The target is a Bet v I/Major latex protein domain-containing protein from Papaver.

Target sequence: MAQIHKLDVEYKAKCSAEKLYTMMTRDAPKLPNYAPQTINKCQVLPGDGEVRLGSIFVWDYVLGDKPSCVITKVKITAVDHKNMSLTYTVFEGHLTGDYPSFANMLAIIPTQRNGNNNCLVKWSAQYEKANEDVPEPTYFMKMLEDFTKELDTNLLKKE

Starting minibinder sequence: SEEDRELRRFIEENLRYSEVYLEEAEEALRNSPGSLSRDQRDFIESSAEHSREFIEYAREYLRRN

Predicted complex (target, then binder):
Amino acid sequence: MAQIHKLDVEYKAKCSAEKLYTMMTRDAPKLPNYAPQTINKCQVLPGDGEVRLGSIFVWDYVLGDKPSCVITKVKITAVDHKNMSLTYTVFEGHLTGDYPSFANMLAIIPTQRNGNNNCLVKWSAQYEKANEDVPEPTYFMKMLEDFTKELDTNLLKKE
Amino acid sequence: SEEDRELRRFIEENLRYSEVYLEEAEEALRNSPGSLSRDQRDFIESSAEHSREFIEYAREYLRRN
């Protein structure tokens, strides 16, 4: 059995969980309007506004210190709308060379404090490495954290 | 080696997904001319080209390995 690696990042968001989850599902093609420093383009297929098992996301994003943007294609391999979670499995893009198997799980967990509709956004990566010398994908996880912060900040402003 | 067989399996799986994506992307370009902005169309065209490049690579890899 190949060794499975994990990395996790969390972000305490000020937006409601439902608002963030809607942006990640129905409204995901609008993400460049709300996270323009991280996301250049986001396409969802089918384009009917319903994210389901087998939905395809095409991301064009800035990856940390990389000199150019990258395109990554993922397929939704798990979805639980009730608990606001999605699993994105990478099938095309920069990550597939170093990480033949790479999946990200998003979970958005409501956290109510002092009457605020805050939430915790969790990103978990599970992956296999092509060889032992492949570095951990901390750069990618940092991009996910930066994306989440930008989205949260701009959603609060554009309400 | 075992690592080579596992890499081959992943390339086969990813190839199938990229082929599905390309078919869907080309269909979207054909059948939704009025529903796509210029920027959306340009992005889909660029993304489809990336898939064509990967598909070519993956097919060659599988033929040689």
């Amino acid at each position: 059995m190949a060794q499975i690696h994990k990395l996790d990042v969390e972000y305490k968001a000020k937006c409601s969980a439902e608002k963030l989850y809607t942006m990640m599902t129905r409204d995901a093609p609008k993400l460049p309007n709300y996270a323009p420093q991280t996301i250049n383009k986001c396409q969802v297929l089918p384009g009917d506004g319903e994210v389901r098992l087998g939905s395809i996301f095409v991301w064009d994003y800035v990856l940390g210190d990389k000199p150019s943007c990258v395109i990554t294609k993922v397929k939704i391999t798990a979805v639980d709308h009730k608990n606001m979670s999605l699993t994105y499995t990478v099938f095309e893009g920069h990550l597939t060379g170093d990480y033949p198997s790479f999946a990200n799980m998003l979970a958005i967990i409501p956290t109510q404090r002092n009457g605020n509709n805050n939430c915790l956004v969790k990103w978990s990566a599970q992956y296999e490495k092509a060889n032992e010398d492949v570095p951990e994908p901390t750069y990618f996880m940092k991009m996910l954290e930066d994306f989440t912060k930008e989205l949260d900040t701009n959603l609060l402003k554009k309400e | 080696s075992e690592e080579d067989r596992e890499l081959r399996r992943f390339i086969e799986e990813n190839l199938r997904y990229s082929e599905v994506y390309l078919e869907e992307a080309e269909e979207a370009l054909r059948n939704s001319p009025g529903s796509l902005s210029r920027d959306q169309r340009d992005f889909i065209e660029s993304s489809a080209e990336h898939s064509r490049e990967f598909i070519e690579y993956a097919r060659e890899y599988l033929r040689r390995n």

Every structure and outcome here comes from a computer model's assessment of the interface, and none was measured in a laboratory.

## Position 3

In the binder's first helix, E3 has no steady contact with the target. What happens with a substitution of E to R at position 3?

Prediction: The candidate is more likely to bind, by the model, and becomes the current lead. R3 forms a salt bridge with target E128 and a hydrogen bond to the K129 backbone. A long, positive side chain probably suits this acidic spot.

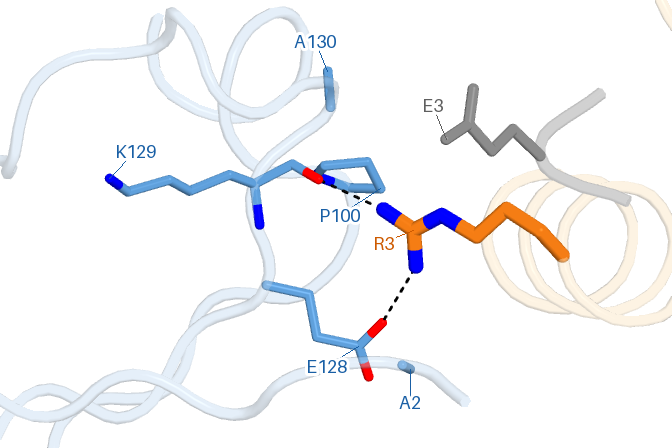
E to R at position 3 near target E128 and K129, with the old side chain gray, the new one orange and target residues blue. These views use one predicted model apiece and draw its polar contacts as dashes; a bond that most other predictions lack is treated as absent in the text.

## Positions 6 and 18

Binder E6 lies near the like-charged target E128, while S18 hydrogen-bonds to target E92. What comes of E to I at position 6 with S to A at position 18?

Prediction: Computed binding goes down sharply. I6 finds no steady partner, and A18 only grazes target F91. Losing the serine's hydrogen bond may outweigh any relief from repulsion, though the two effects are not separated.

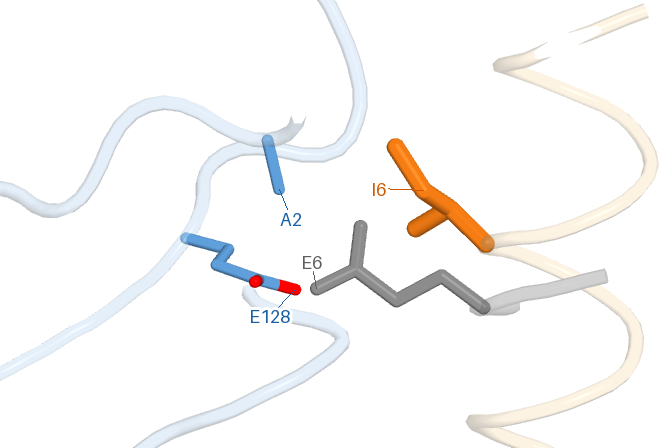
E to I at position 6, with target A2 and E128.

## Positions 10 and 46

Binder F10 rests against target P100, S101 and E128, and S46, in the second helix, brushes target I71. How does F to R at position 10 fare alongside S to Y at position 46?

Prediction: The pair outperforms in silico and becomes the current lead. R10 keeps the P100 and S101 contacts and forms a salt bridge with E128, while Y46 lies against I71. Either the charge pairing or the added nonpolar contact could be responsible.

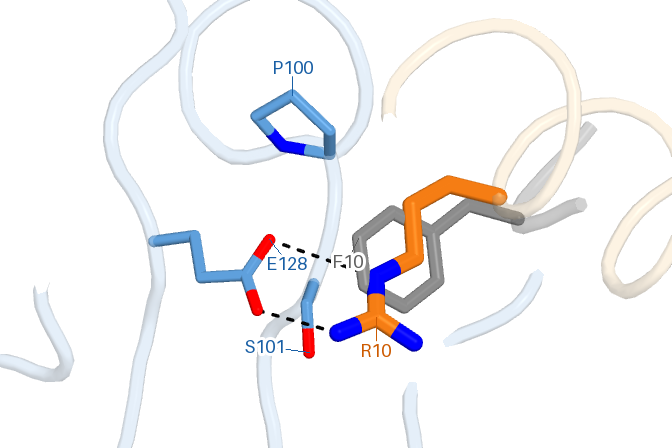
F to R at position 10, with target P100, S101 and E128.

## Position 2

Binder E2 hardly reaches target M1. Does E to R at position 2 matter?

Prediction: Computed binding is about level, so the current lead stays. R2 leans on M1, but contact with a probably mobile chain end seems to be worth little.

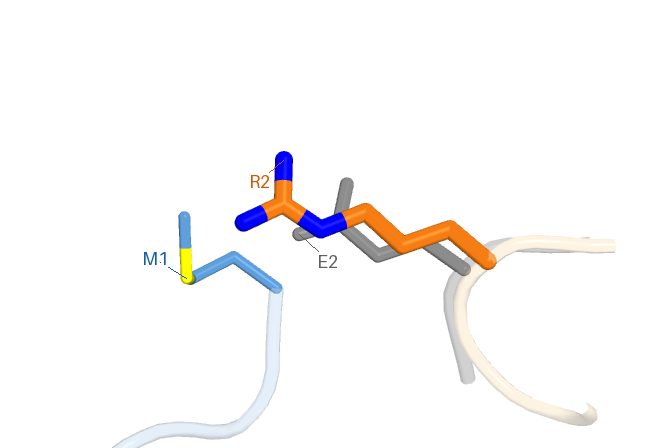
E to R at position 2, with target M1.

## Position 3 again

In the current lead, binder R3 only skims target A130 and N131. What about R to H at position 3?

Prediction: The candidate performs much the same in silico and is not adopted. H3 makes slight contact with target M1 and A130. With R10 now pairing with target E128, R3 may have had little to lose.

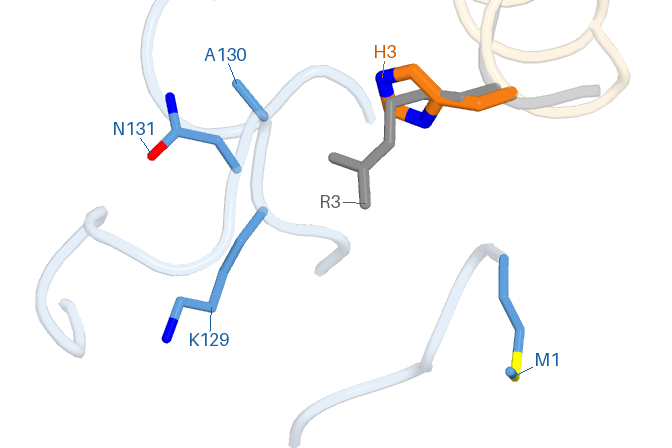
R to H at position 3, with target M1, K129, A130 and N131.

## Position 43

Binder F43 sits against K41, Q43, V58 and D60 on the target's sheet. What follows from F to Q at position 43?

Prediction: This candidate is far less likely to bind, and the model cannot place it with confidence. A flexible amide is probably a poor replacement for a broad ring covering V58 and its neighbors.

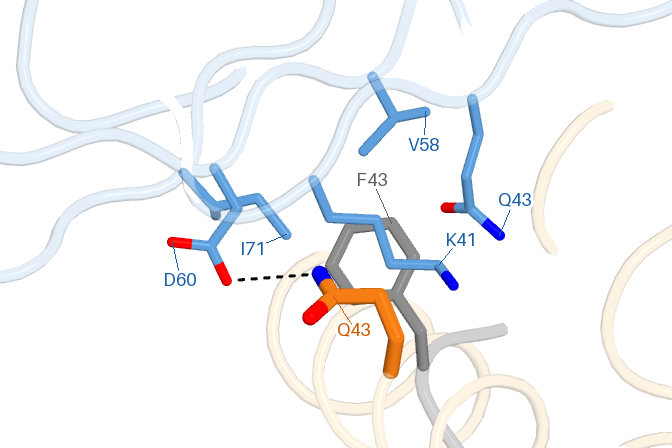
F to Q at position 43, with target K41, Q43, V58 and D60.

## Positions 3, 18 and 54

Binder R3 remains at the fringe, S18 touches target F91 and hydrogen-bonds to E92, and F54 also meets E92. What if we combine R to Y at position 3, S to L at position 18 and F to L at position 54?

Prediction: The combination is predicted to bind much worse. Y3 has no stable contact. Both leucines touch E92, but L18 cannot hydrogen-bond to it, and binder S51 loses a backbone hydrogen bond there. Poorer polar pairing around E92 is a plausible cause.

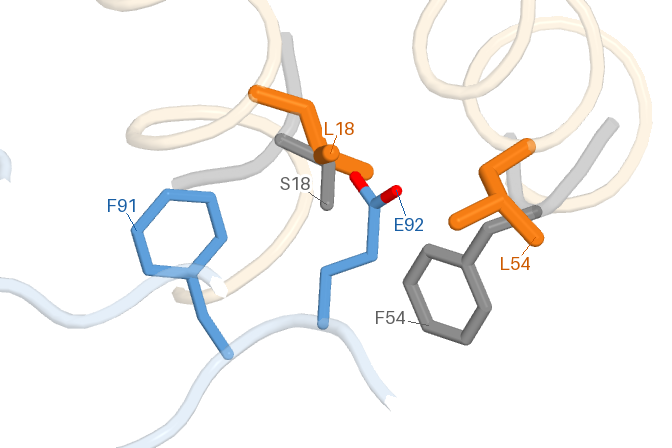
S to L at position 18 and F to L at position 54, with target F91 and E92.

## Positions 6, 21 and 51

Binder E6 touches target A2 near E128, Y21 covers target L45, I56, V58, K73 and F91, and S51 hydrogen-bonds to target K73 and E92. What is the effect of E to L at position 6, Y to Q at position 21 and S to Q at position 51?

Prediction: The candidate underperforms badly in silico, with no reliable binding mode. Removing the ring or crowding the serine's site could each explain it.

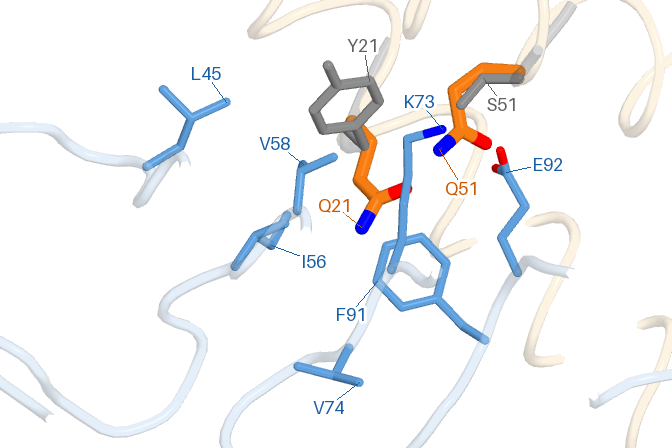
Y to Q at position 21 and S to Q at position 51, overlaid on the earlier pose near target L45, V58, K73 and E92.

## Position 10

Binder R10 contacts target P100 and S101 and pairs with E128. How does the model respond to R to D at position 10?

Prediction: Computed binding falls steeply. D10 still touches P100, but loses S101 and puts a negative charge beside E128. Repulsion and reduced coverage probably both contribute.

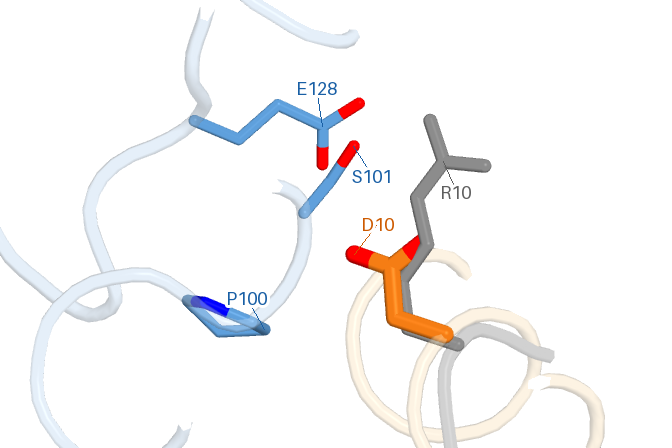
R to D at position 10, with target P100, S101 and E128.

## Positions 7, 10 and 54

Binder L7 touches target P100, R10 bridges to target E128, and F54 meets target E92. Where do L to I at position 7, R to F at position 10 and F to Y at position 54 leave us?

Prediction: The candidate is predicted to bind better and becomes the current lead. I7 and Y54 keep the old partners, and F10 covers P100, S101 and E128. Binder R3 regains its hydrogen bond to the target K129 backbone, and Y21 regains one to target Q43. No single substitution can take the credit, but a salt bridge from position 10 appears dispensable.

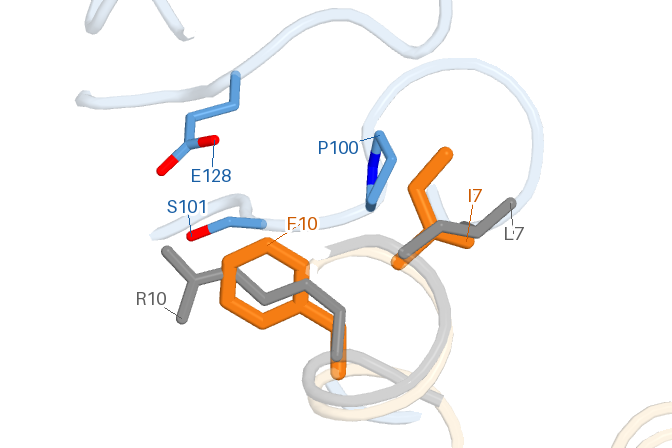
R to F at position 10 and L to I at position 7, with target P100, S101 and E128.

## Position 24

Binder E24 just reaches target L45. What does E to W at position 24 do?

Prediction: Computed binding goes up, making this the current lead. W24 lies across target Q43 and L45, although binder Y21 loses touch with target I56. The large ring probably buries nonpolar surface that glutamate left exposed.

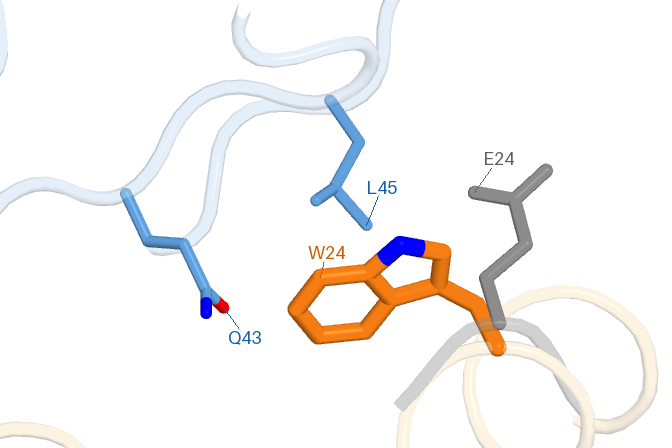
E to W at position 24, with target Q43 and L45.

## Position 21

Binder Y21 hydrogen-bonds to target Q43 and rests on L45, V58 and K73. How does Y to I at position 21 compare?

Prediction: By the model, binding is much less likely, and the placement is uncertain. Isoleucine is nonpolar but lacks tyrosine's reach, flat face and hydroxyl, so hydrophobicity alone seems insufficient.

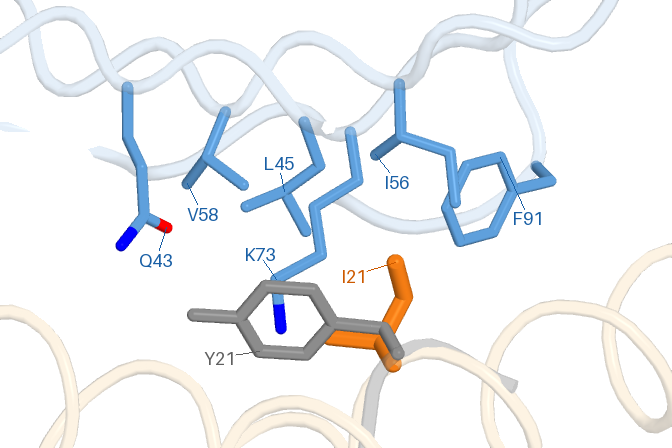
Y to I at position 21, overlaid on the earlier pose near target Q43, L45, V58 and K73.

## Positions 10, 43 and 44

Binder F10 covers target P100, S101 and E128, F43 contacts target K41, V58, D60 and I71, and I44 grazes target Q43. What results from F to Q at position 10, F to Y at position 43 and I to E at position 44?

Prediction: The trio is predicted to bind far worse, and no dependable complex emerges. All three sites become more polar, which may weaken packing, but their shares of the loss are unknown.

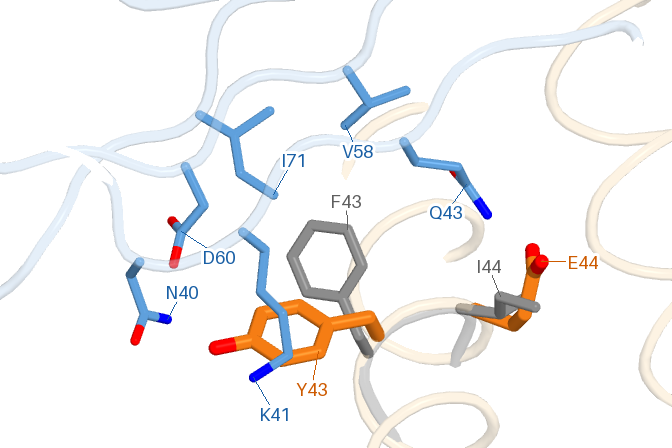
F to Y at position 43 and I to E at position 44, overlaid on the earlier pose near target K41, Q43, V58 and D60.

## Position 46

Binder Y46 lies against target I71. What about Y to M at position 46?

Prediction: Computed binding drops heavily, and the model is unsure where the binder sits. A rigid ring may cover I71 better than a flexible chain. Yet earlier designs docked with serine here, so the contacts do not fully explain the loss.

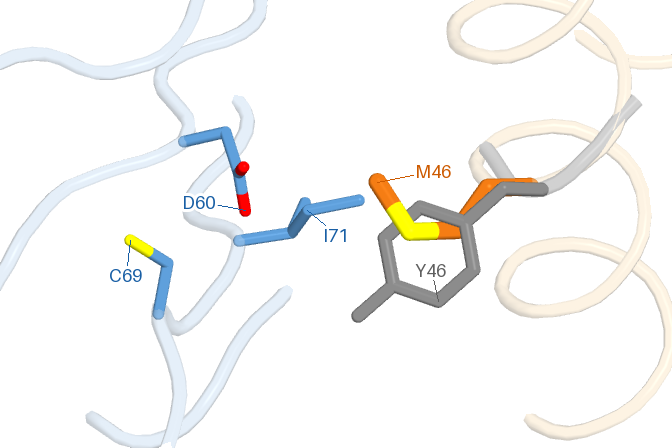
Y to M at position 46, overlaid on the earlier pose near target D60, C69 and I71.

## Position 50

Binder H50 touches target I71 and E92 and hydrogen-bonds to the latter. What happens with H to Q at position 50?

Prediction: The candidate underperforms by a wide margin in silico and has no trustworthy placement. Glutamine can also hydrogen-bond, so the shape of the histidine ring probably matters.

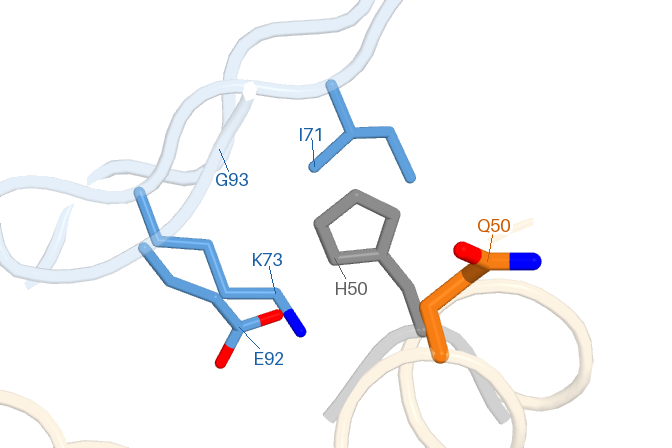
H to Q at position 50, overlaid on the earlier pose near target I71 and E92.

## Position 21 again

Binder Y21 still spans target L45, V58 and K73 and hydrogen-bonds to Q43. How does Y to H at position 21 fare?

Prediction: It is predicted to bind much worse. H21 contacts target I56, V58, K73 and F91 and hydrogen-bonds to K73, but misses Q43 and L45. Binder W24 also leaves Q43, and S47 loses a hydrogen bond to K73. Like isoleucine, the smaller ring seems unable to match tyrosine's reach.

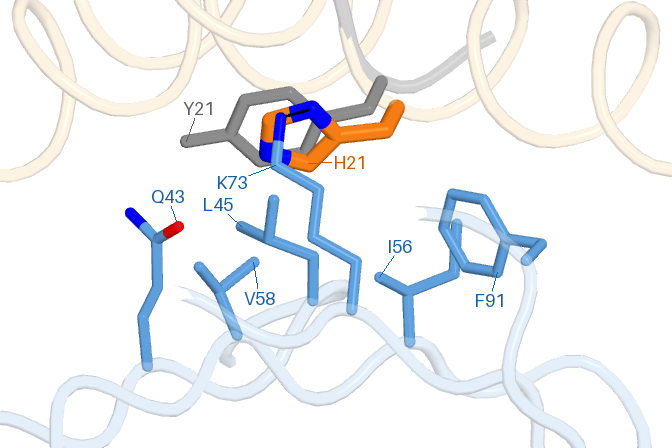
Y to H at position 21, with target Q43, L45, V58 and K73.

## Position 51

Binder S51 hydrogen-bonds to target K73 and E92. What is the effect of S to A at position 51?

Prediction: Binding becomes far less likely, by the model, which settles on no clear arrangement. Only a hydroxyl is removed, suggesting that its bonds to these charged residues are important.

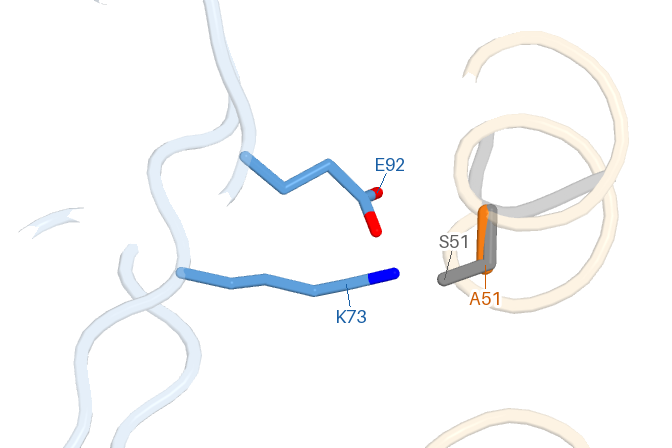
S to A at position 51, overlaid on the earlier pose near target K73 and E92.

## Position 18

Binder S18 touches target F91 and hydrogen-bonds to E92. What does S to L at position 18 do on its own?

Prediction: Computed binding goes down greatly, leaving the docking in doubt. Leucine adds bulk and removes the hydroxyl. The earlier alanine and leucine candidates also lacked that group, which points to the bond with E92.

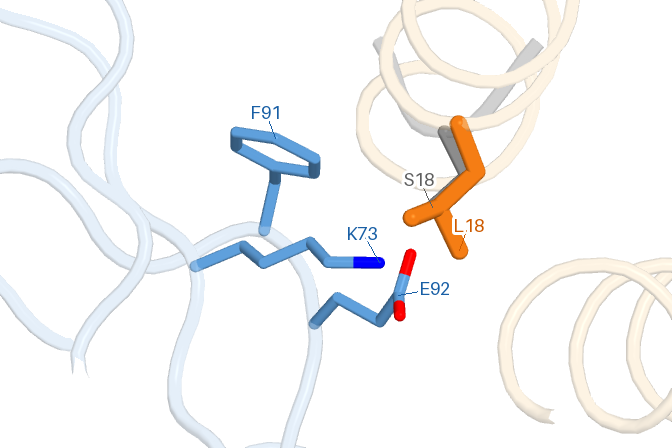
S to L at position 18, overlaid on the earlier pose near target K73, F91 and E92.

## Positions 3, 17 and 54

Binder R3 bonds to target E128 and the K129 backbone, Y17 rests on target K75 and F91, and Y54 meets target E92. What comes of R to H at position 3, Y to K at position 17 and Y to F at position 54?

Prediction: This candidate underperforms severely in silico and cannot be positioned reliably. K17 would put a positive charge near K75, and H3 would probably give up the salt bridge, but neither is tested alone here.

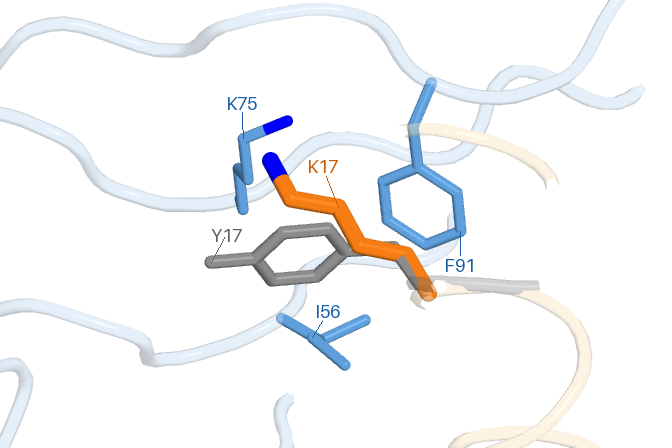
Y to K at position 17, overlaid on the earlier pose near target I56, K75 and F91.

## What the predictions favor

The best design is the lead that gained W24. It carries R3, I7, W24, Y46 and Y54 as its changes from the start, and it is predicted to bind far better, with a confidently modelled interface.

Final sequence: SERDREIRRFIEENLRYSEVYLEWAEEALRNSPGSLSRDQRDFIEYSAEHSREYIEYAREYLRRN

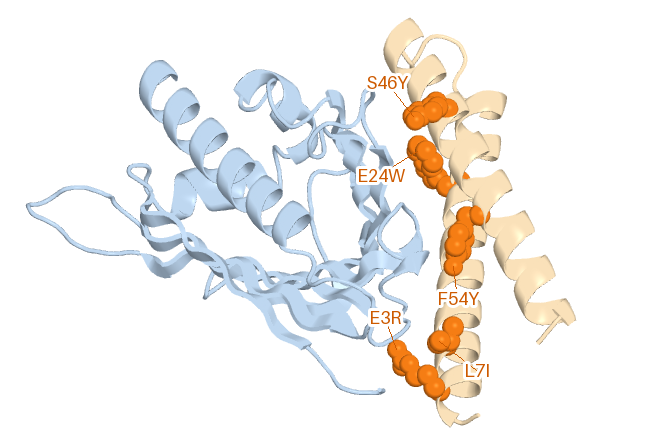
The final complex, with the target pale blue, the binder pale orange and side chains that differ from the start as orange spheres.

The predictions favor aromatic side chains over the target's sheet: binder Y21 and W24 at target Q43 and L45, F43 over V58, and Y46 and H50 at I71. Binder Y17 lies on target K75 and F91, though it was never changed alone.

Around target E92, they favor small hydroxyl-bearing residues at binder positions 18 and 51, with S51 also bonding to target K73, and histidine at position 50. Near target P100 and E128, binder position 10 accepts phenylalanine or arginine, and arginine at position 3 can supply the salt bridge.

They disfavor a negative charge at binder position 10, nonpolar replacements for serine at 18 or 51, and smaller or more flexible replacements for the rings at 21, 43, 46 and 50.